Side-chain swaps in an antibody Fv modeled against an Opitutae heme iron utilization protein

The target is a heme iron utilization protein from Opitutae: MSTPESPLSSQDIARIIGHMNEDHADSVLAYAQHFGRLPEASAAQIVKLDADSLTMNAQIGNDSKTIKVPFGHSLESAHDAHMTMVQMSKAAKRALADKA

The starting Fv, with heavy chain (HC) and light chain (LC) each numbered sequentially, is: VH: EVQLVESGGGVVQPGGSLRLSCAASGFTFSVIDMHWVRQAPGKGLEWVSVIRWFGGSTYYADSVKGRFSISRDDSKNSLYLQMNSLRTEDTALYYCAKAPDPFDPDLDPNDTGLRVWGQGTTVTVSS VL: QSVLTQPPSASGTPGQRVTISCSGSSSIFGRYGVNWYQQLPGTAPKLLIYSNNKRASGVPDRFSGSKSGTSASLAISGLQSEDEADYYCAAGDNDNSLVFGGGTKLTVL

Computed backbone of the complex, before any changes:
Amino acid sequence: MSTPESPLSSQDIARIIGHMNEDHADSVLAYAQHFGRLPEASAAQIVKLDADSLTMNAQIGNDSKTIKVPFGHSLESAHDAHMTMVQMSKAAKRALADKA
Amino acid sequence: EVQLVESGGGVVQPGGSLRLSCAASGFTFSVIDMHWVRQAPGKGLEWVSVIRWFGGSTYYADSVKGRFSISRDDSKNSLYLQMNSLRTEDTALYYCAKAPDPFDPDLDPNDTGLRVWGQGTTVTVSS
Amino acid sequence: QSVLTQPPSASGTPGQRVTISCSGSSSIFGRYGVNWYQQLPGTAPKLLIYSNNKRASGVPDRFSGSKSGTSASLAISGLQSEDEADYYCAAGDNDNSLVFGGGTKLTVL
Repeated sequence: MSTPESPLSSQDIARIIGHMNEDHADSVLAYAQHFGRLPEASAAQIVKLDADSLTMNAQIGNDSKTIKVPFGHSLESAHDAHMTMVQMSKAAKRALADKA
Repeated sequence: EVQLVESGGGVVQPGGSLRLSCAASGFTFSVIDMHWVRQAPGKGLEWVSVIRWFGGSTYYADSVKGRFSISRDDSKNSLYLQMNSLRTEDTALYYCAKAPDPFDPDLDPNDTGLRVWGQGTTVTVSS
Repeated sequence: QSVLTQPPSASGTPGQRVTISCSGSSSIFGRYGVNWYQQLPGTAPKLLIYSNNKRASGVPDRFSGSKSGTSASLAISGLQSEDEADYYCAAGDNDNSLVFGGGTKLTVL
């Protein structure tokens, strides 16, 4: 039995966005390509994250498109956030690799 | 390249205090759990403490609870260990170590492998 | 008395395959992956194996790990003189702490 974790704070959100965009850009691009249904996207950045969804700007040629991807549940903590986003990364990368 | 460099070790009498530092570079420090591990002369590795990247959470080995305090300053990419009420059995080489990136999609959920270690800083507690 | 139990020493000759065992409780081994660290004389520990059997970056494939029940093993095939080191198994002890085995000194004869 684990103790309840702290709620997802605005500071946690900022850290997650920064880290994902800086160090996991491949995962962010995969989110846009797979969950955003933008297979032609060449780059993406997370611009907003809240308990219910993430919002990205995706680059397609010379255009930028904003997409919102729901998590399917409300994130309850930073732990829930990183577990959810890791599972999203795995799912997106697997789906894109299967199409190659 | 990921680097961890410890400093602040020295010689101190029982009951004294020291503050260790660990300077980190080459990774996004603010989203990584950080650990201290020590090794007494001629002995094995002993886990000392962890600080989580979120929630301010800190945890300690029973042998140091109430005497040691781990902290971090994300703006300086720095980890600290405040050691108070030092005892001769605290004499050791103190390493800082980097936990796995929690957002790595290849990570198993319960992966506890300490990826990178510093070279350590020596603490000697003697009268 | 370590929660993880390792033999204090092991030995082999160059080219030989050696194994180093690590015994743990079912609660630890049922939940946490076993990690293995190499510590060459006078140096910091280096992660060799994590999550039971995954090699860390740059670790040769002659190092391998396994876990079954309450026992884990590090195997070194094609033993070389530079493999002479101390080897530690490790795992999570609960959600928040880590535990190390007592270490095994490997001598290459």

All complexes described here are computed models, so the binding outcomes are predictions rather than measurements.

The first mutant carries HC Trp53Tyr in CDR-H2, where the tryptophan lies against target Arg15, Ile16 and Ala78. The swap is expected to reduce affinity sharply. No reliable binding pose emerges, which suggests that in this setting the smaller ring cannot replace the packing of the indole. The starting design remains the template, meaning the best design so far, on which each mutant is built and against which it is judged.

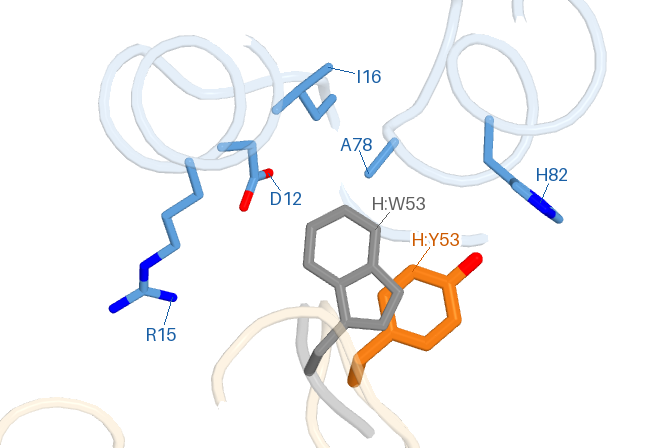
HC Trp53Tyr, with the old side chain in gray, the new one in orange, and target Asp12, Arg15, Ile16, Ala78 and His82 in blue. Here and below, any dashes link polar atoms that lie close in one sampled model; a bond that most other predictions lack is treated as absent in the text.

Next door, HC Phe54His replaces a ring that rests on target Ala78. Predicted affinity is essentially unchanged. Histidine keeps the contact, although HC Asp101 loses its packing against target His24. A more polar flat ring can apparently cover this small patch about equally well, and the swap is not carried forward.

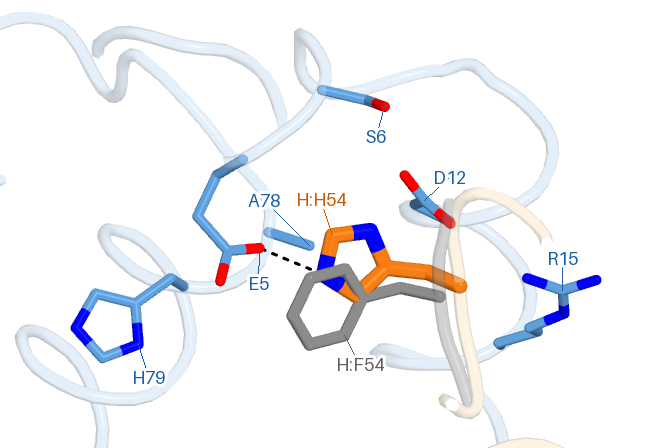
HC Phe54His near target Asp12, Arg15, Ala78 and His79.

In CDR-H3, HC Pro105Asp alters a residue that touches target Ser89 and Lys93. A large reduction in affinity is expected, and the mutant cannot be placed on the target with confidence. Although aspartate could in principle pair with the lysine, proline restricts the backbone and may be needed to hold the loop in shape.

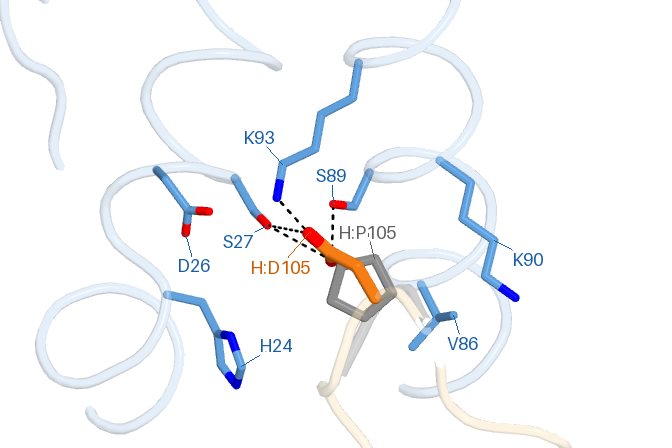
HC Pro105Asp with target Val86, Ser89, Lys90 and Lys93.

Two CDR-H1 swaps come together in HC Thr28Ser and HC Val31Ala. The threonine contacts target His19 and hydrogen bonds to target Asp23, while the valine sits against target Arg15 and His19. The pair is expected to enhance affinity greatly, and this mutant becomes the template. HC Ser28 nestles against target His19, Glu22 and Asp23, with backbone hydrogen bonds to His19 and Asp23 and further hydrogen bonds to His19 and Glu22. HC Ala31 still touches target His19, now joined by HC Ile32, and HC Phe103 reaches target His24, though HC Asp101 comes near the like charge of target Asp23. Removing branched bulk probably lets the loop settle closer to the target helix, but neither swap can be credited alone.

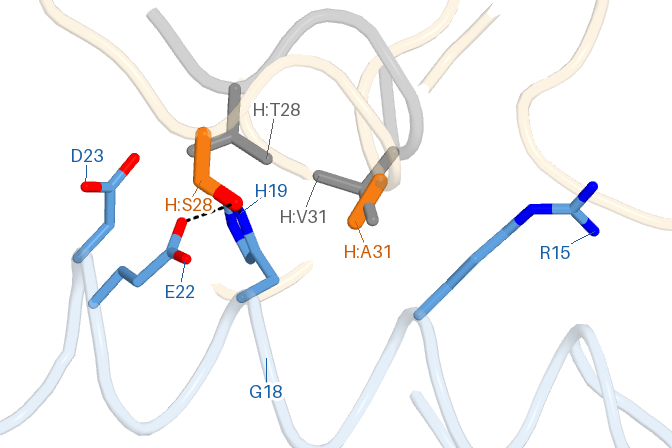
HC Thr28Ser and Val31Ala beside target Arg15, Gly18, His19, Glu22 and Asp23.

The next mutant combines HC Ile32Leu with HC Phe103Tyr. The isoleucine touches target His19, and the CDR-H3 phenylalanine is lodged among target Ile16, His19, Met20, His24, His82 and Met85. Affinity is predicted to fall steeply, and no convincing complex forms. The added hydroxyl may be hard to accommodate in this partly nonpolar pocket, though the different branching of leucine could also contribute.

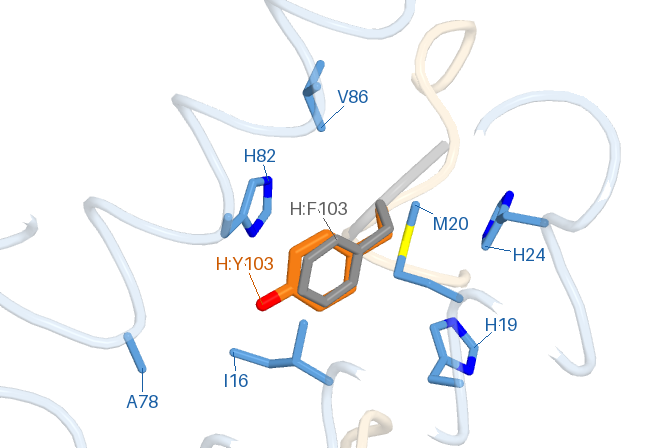
HC Phe103Tyr among target Ile16, His19, Met20, His24 and His82.

HC Trp53Tyr is now made on the template carrying HC Ser28 and Ala31. Here the tryptophan contacts target Arg15, Ile16 and Ala78 and has a backbone hydrogen bond to Arg15. Again the swap is expected to reduce affinity greatly. The pose is uncertain, so the CDR-H1 changes alone do not appear to compensate for losing the indole.

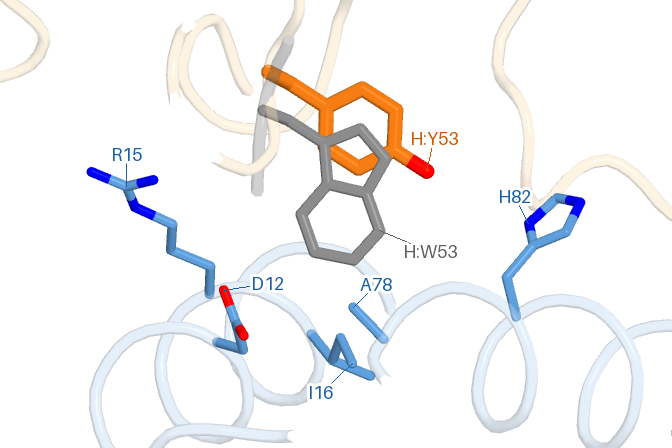
HC Trp53Tyr shown with target Asp12, Arg15, Ile16, Ala78 and His82.

HC Ser30Trp in CDR-H1 is paired with HC Phe54His, replacing residues that touch target Arg15 and Ala78, respectively. The prediction is a marked loss of affinity. The tryptophan spreads over target Arg15, Ile16 and His19, the histidine stays on target Ala78, and HC Trp53 reaches target His82. HC Ser28 gains a hydrogen bond to target Asp23 but loses its backbone bond to target His19 and its packing against target Glu22 and Asp23. Since HC Phe54His alone is neutral on the earlier template, the likelier cause is the bulky tryptophan shifting CDR-H1 out of its close fit.

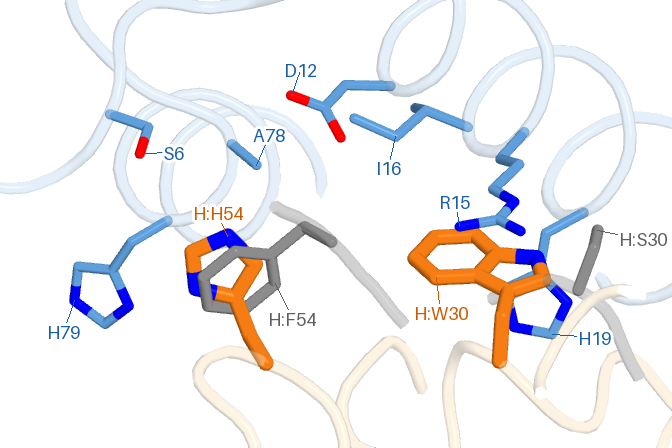
HC Ser30Trp and Phe54His with target Arg15, Ile16, His19 and Ala78.

HC Ala31Gln puts a longer, polar side chain where a methyl group meets target His19. This is expected to reduce affinity severely. The mutant finds no dependable pose, plausibly because there is little room between the loop and the helix at this position.

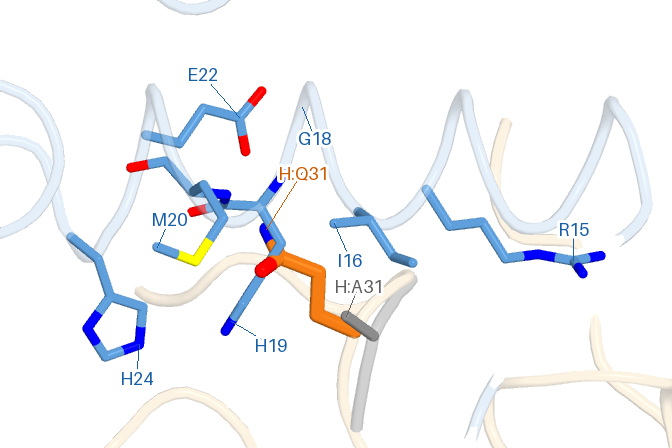
HC Ala31Gln laid onto the earlier design's pose, near target Arg15, Gly18, His19 and Glu22.

With HC Ser28Asp, a carboxylate replaces the serine that hydrogen bonds to target His19, Glu22 and Asp23. Reduced affinity is expected. The aspartate keeps packing and a hydrogen bond with target His19 but no longer bonds to the acidic residues, and HC Ile32 loses its contact with target His19. Its negative charge lies close to target Glu22 and Asp23, making repulsion a likely contributor.

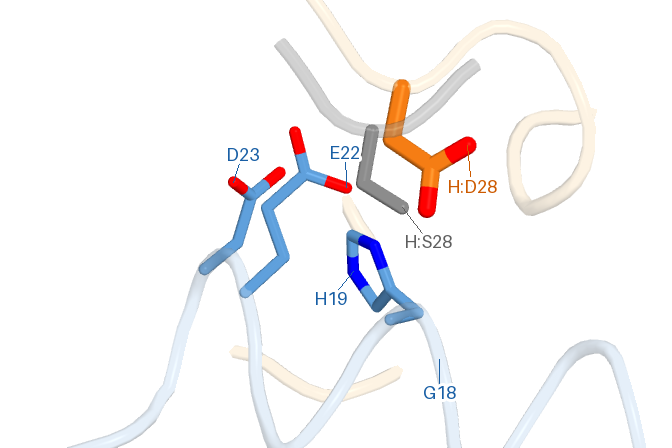
HC Ser28Asp facing target Gly18, His19, Glu22 and Asp23.

One mutant spans both chains, with HC Asp104Asn in CDR-H3 and LC Ser97Thr in CDR-L3. The aspartate only grazes target His24 and Val86, and the serine has no consistent contact with the target. Affinity is expected to stay about level, so the template is kept. The asparagine brushes target His24 and the threonine still lacks a partner, as might be expected of conservative swaps at or beyond the rim of the interface.

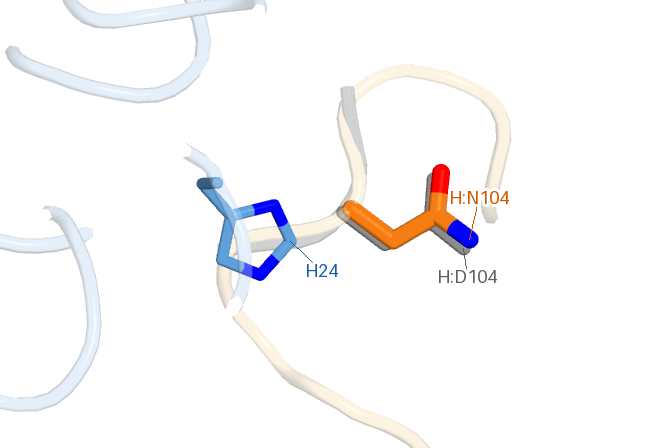
HC Asp104Asn next to target His24.

HC Phe103Ile exchanges the ring enclosed by target Ile16, His19, Met20, His24, His82 and Met85 for a branched aliphatic group. Predicted affinity drops heavily, with no well-defined binding mode. Hydrophobicity alone seems insufficient here, and the pocket probably needs the reach and flat face of the phenyl ring against its histidines and methionines.

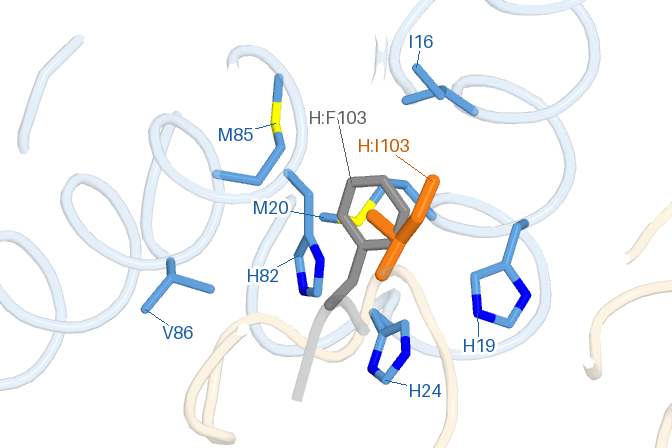
HC Phe103Ile with target Ile16, His19, Met20, His24, His82 and Met85.

HC Ser28Asn introduces a neutral amide in place of the serine bonded to target His19, Glu22 and Asp23. The swap is expected to reduce affinity. Asparagine retains only packing against target His19, and HC Ile32 loses touch with that residue, while HC Asp101 is no longer close to target Asp23. Because asparagine and aspartate both fall short of serine, size probably matters here apart from charge.

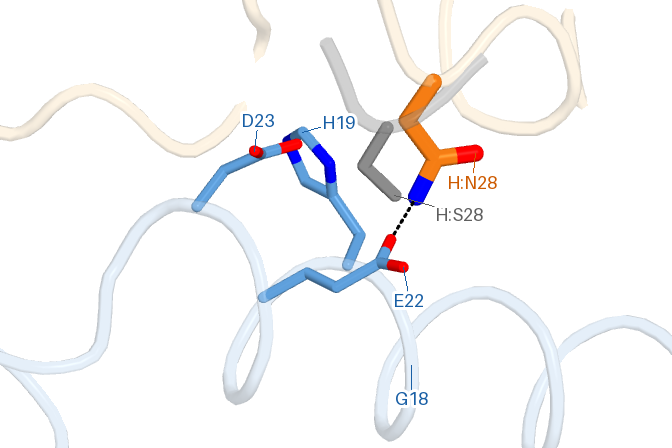
HC Ser28Asn beside target Gly18, His19, Glu22 and Asp23.

In CDR-H3, HC Phe103Ser and HC Pro105Ile replace the ring in the target's histidine- and methionine-lined pocket and the proline resting on target Ser89. Together they are expected to reduce affinity drastically, and the complex has no trustworthy pose. Serine would leave the pocket largely empty and isoleucine could loosen the loop. Other single swaps point to both positions being sensitive, so either change may be responsible.

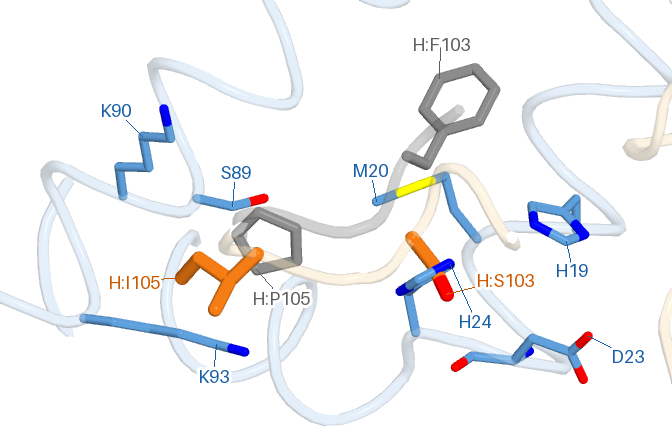
HC Phe103Ser and Pro105Ile laid onto the earlier design's pose, with target His19, Met20, His24, Ser89 and Lys93.

HC Gly56Asp adds a side chain at a CDR-H2 position with no persistent target contact. It is expected to enhance affinity, and it joins HC Ser28 and Ala31 in the template. The aspartate forms a salt bridge with target Arg15, and HC Ser30 gains a hydrogen bond to the backbone of that arginine. Framework HC Arg72 also comes near target Arg15, but the new charge pair presumably outweighs that repulsion.

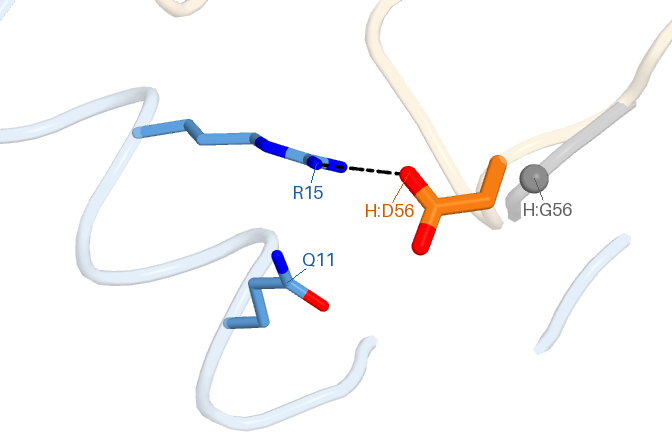
HC Gly56Asp with target Gln11 and Arg15.

Two phenylalanines change in HC Phe27His and HC Phe54His. The first, in CDR-H1, makes only glancing contact with target Asp23, and the second lies on target Ala78. Little change in affinity is predicted, and neither swap is retained. HC His27 packs against and hydrogen bonds to target Asp23, HC His54 adds a hydrogen bond to target Ser6, and HC Trp53 reaches target Asp12. Meanwhile HC Ser28 gains a backbone bond to target Glu22 but gives up its bonds and packing with target His19. The gains and losses appear to cancel.

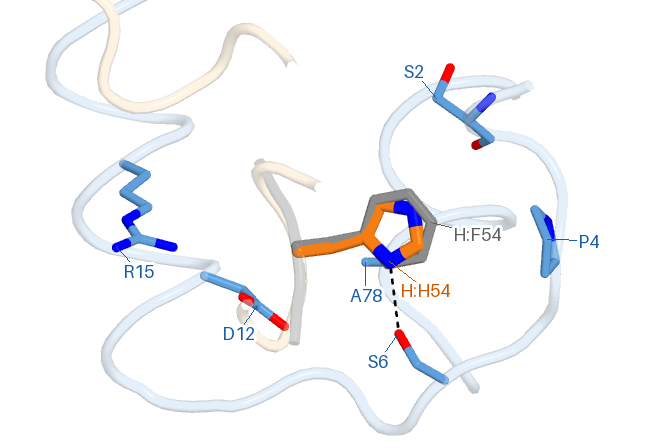
HC Phe54His near target Ser6, Asp12, Arg15 and Ala78.

HC Phe103Met and HC Asp104Leu alter the pocket-filling ring and its neighbor, which skims target His24 and Val86. Much weaker binding is expected, and modeling yields no credible pose. Flexible methionine may be a poor substitute for a rigid ring, and leucine removes a polar group from the edge of the site, but the two effects cannot be separated.

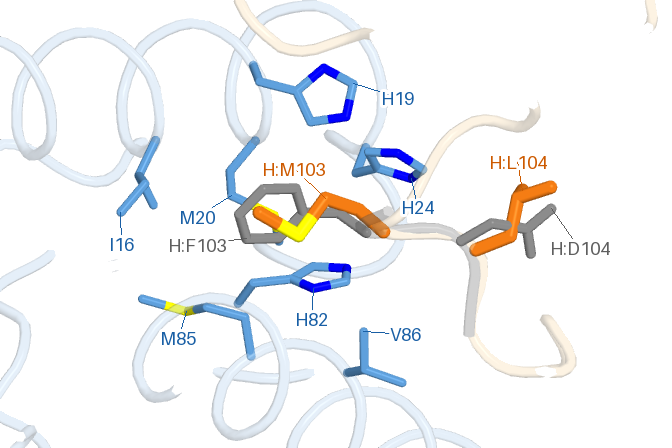
HC Phe103Met and Asp104Leu among target His19, Met20, His24, His82, Met85 and Val86.

HC Asp104Glu adds one methylene to the aspartate that lightly touches target His24 and Val86. The swap is expected to reduce affinity substantially. Glutamate now packs against target His24, and the contacts do not explain so large a loss.

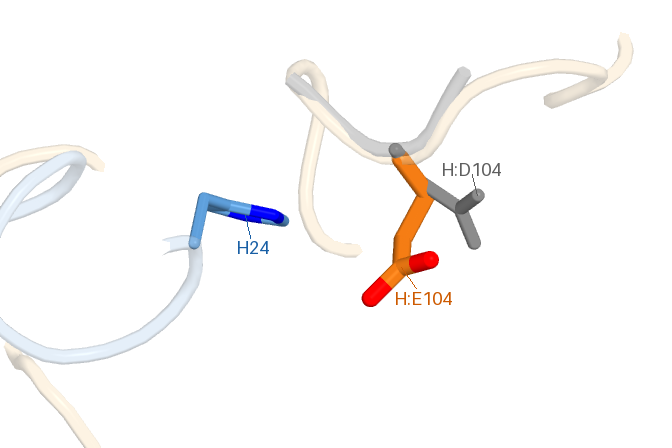
HC Asp104Glu alongside target His24.

HC Trp53Tyr is made on the template that includes HC Asp56. The tryptophan here lies against target Ile16 and Ala78 and keeps its backbone hydrogen bond to target Arg15, but no longer packs against that arginine. The swap is expected to enhance affinity greatly, and the mutant becomes the template. Tyrosine keeps the backbone bond, contacts target Arg15, Ile16 and His82, and hydrogen bonds to His82. HC Phe54 gains contact with target Leu8 and Asp12, and HC Pro109 with target Met83, while HC Pro102 loses its backbone bond to target His82. Only HC Gly56Asp distinguishes this template from the one on which the swap was previously tried. The salt bridge may reposition target Arg15 or CDR-H2 so that tyrosine fits better than tryptophan.

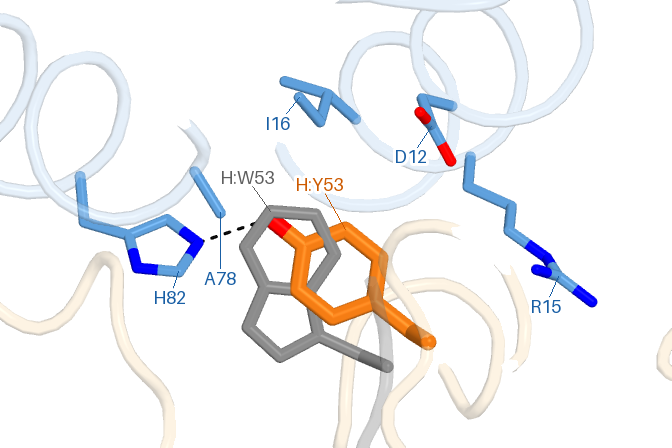
HC Trp53Tyr amid target Asp12, Arg15, Ile16, Ala78 and His82.

The best design overall carries HC Thr28Ser, Val31Ala, Trp53Tyr and Gly56Asp with an unchanged LC. Its interface is modeled with confidence, and it is expected to bind far more tightly than the starting Fv. Its sequence is: VH: EVQLVESGGGVVQPGGSLRLSCAASGFSFSAIDMHWVRQAPGKGLEWVSVIRYFGDSTYYADSVKGRFSISRDDSKNSLYLQMNSLRTEDTALYYCAKAPDPFDPDLDPNDTGLRVWGQGTTVTVSS VL: QSVLTQPPSASGTPGQRVTISCSGSSSIFGRYGVNWYQQLPGTAPKLLIYSNNKRASGVPDRFSGSKSGTSASLAISGLQSEDEADYYCAAGDNDNSLVFGGGTKLTVL

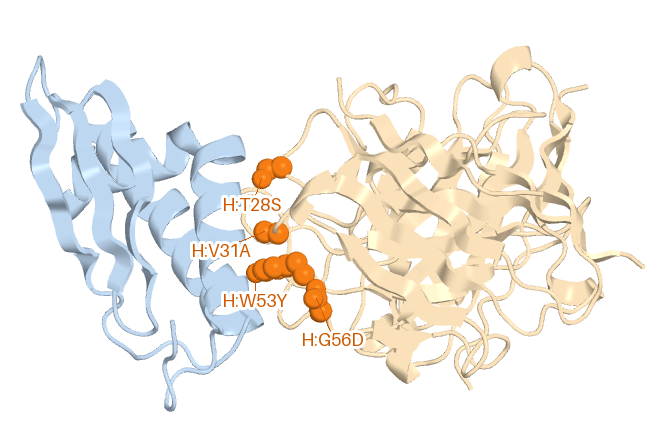
The whole final complex, with the target in pale blue, the binder in pale orange and the side chains that differ from the start as orange spheres.

Against this target, the predictions favor an interface carried by the HC loops. In CDR-H3 they favor phenylalanine at HC 103, filling the pocket of target Ile16, His19, Met20, His24, His82 and Met85, with proline at HC 105 and a short polar residue, aspartate or asparagine, at HC 104. In CDR-H1 they favor small side chains: serine at HC 28 to hydrogen bond with target His19, Glu22 and Asp23, alanine at HC 31 against target His19, and probably serine at HC 30. Target Arg15 is best met by acidic partners, HC Asp56 and framework HC Asp74. Tyrosine at HC 53, bonding to target His82, is preferred only with HC Asp56 present, and tryptophan is preferred in the templates without it. HC 54 accepts phenylalanine or histidine, at least beside HC Trp53.

The predictions disfavor added bulk at HC 28, 30 and 31, negative charge at HC 28 facing target Glu22 and Asp23, glutamate at HC 104, and the tested replacements of HC Phe103 and Pro105. More broadly, they favor new contacts that leave the hydrogen bonds of HC Ser28 intact, and they support retrying a rejected swap once its neighbors have changed.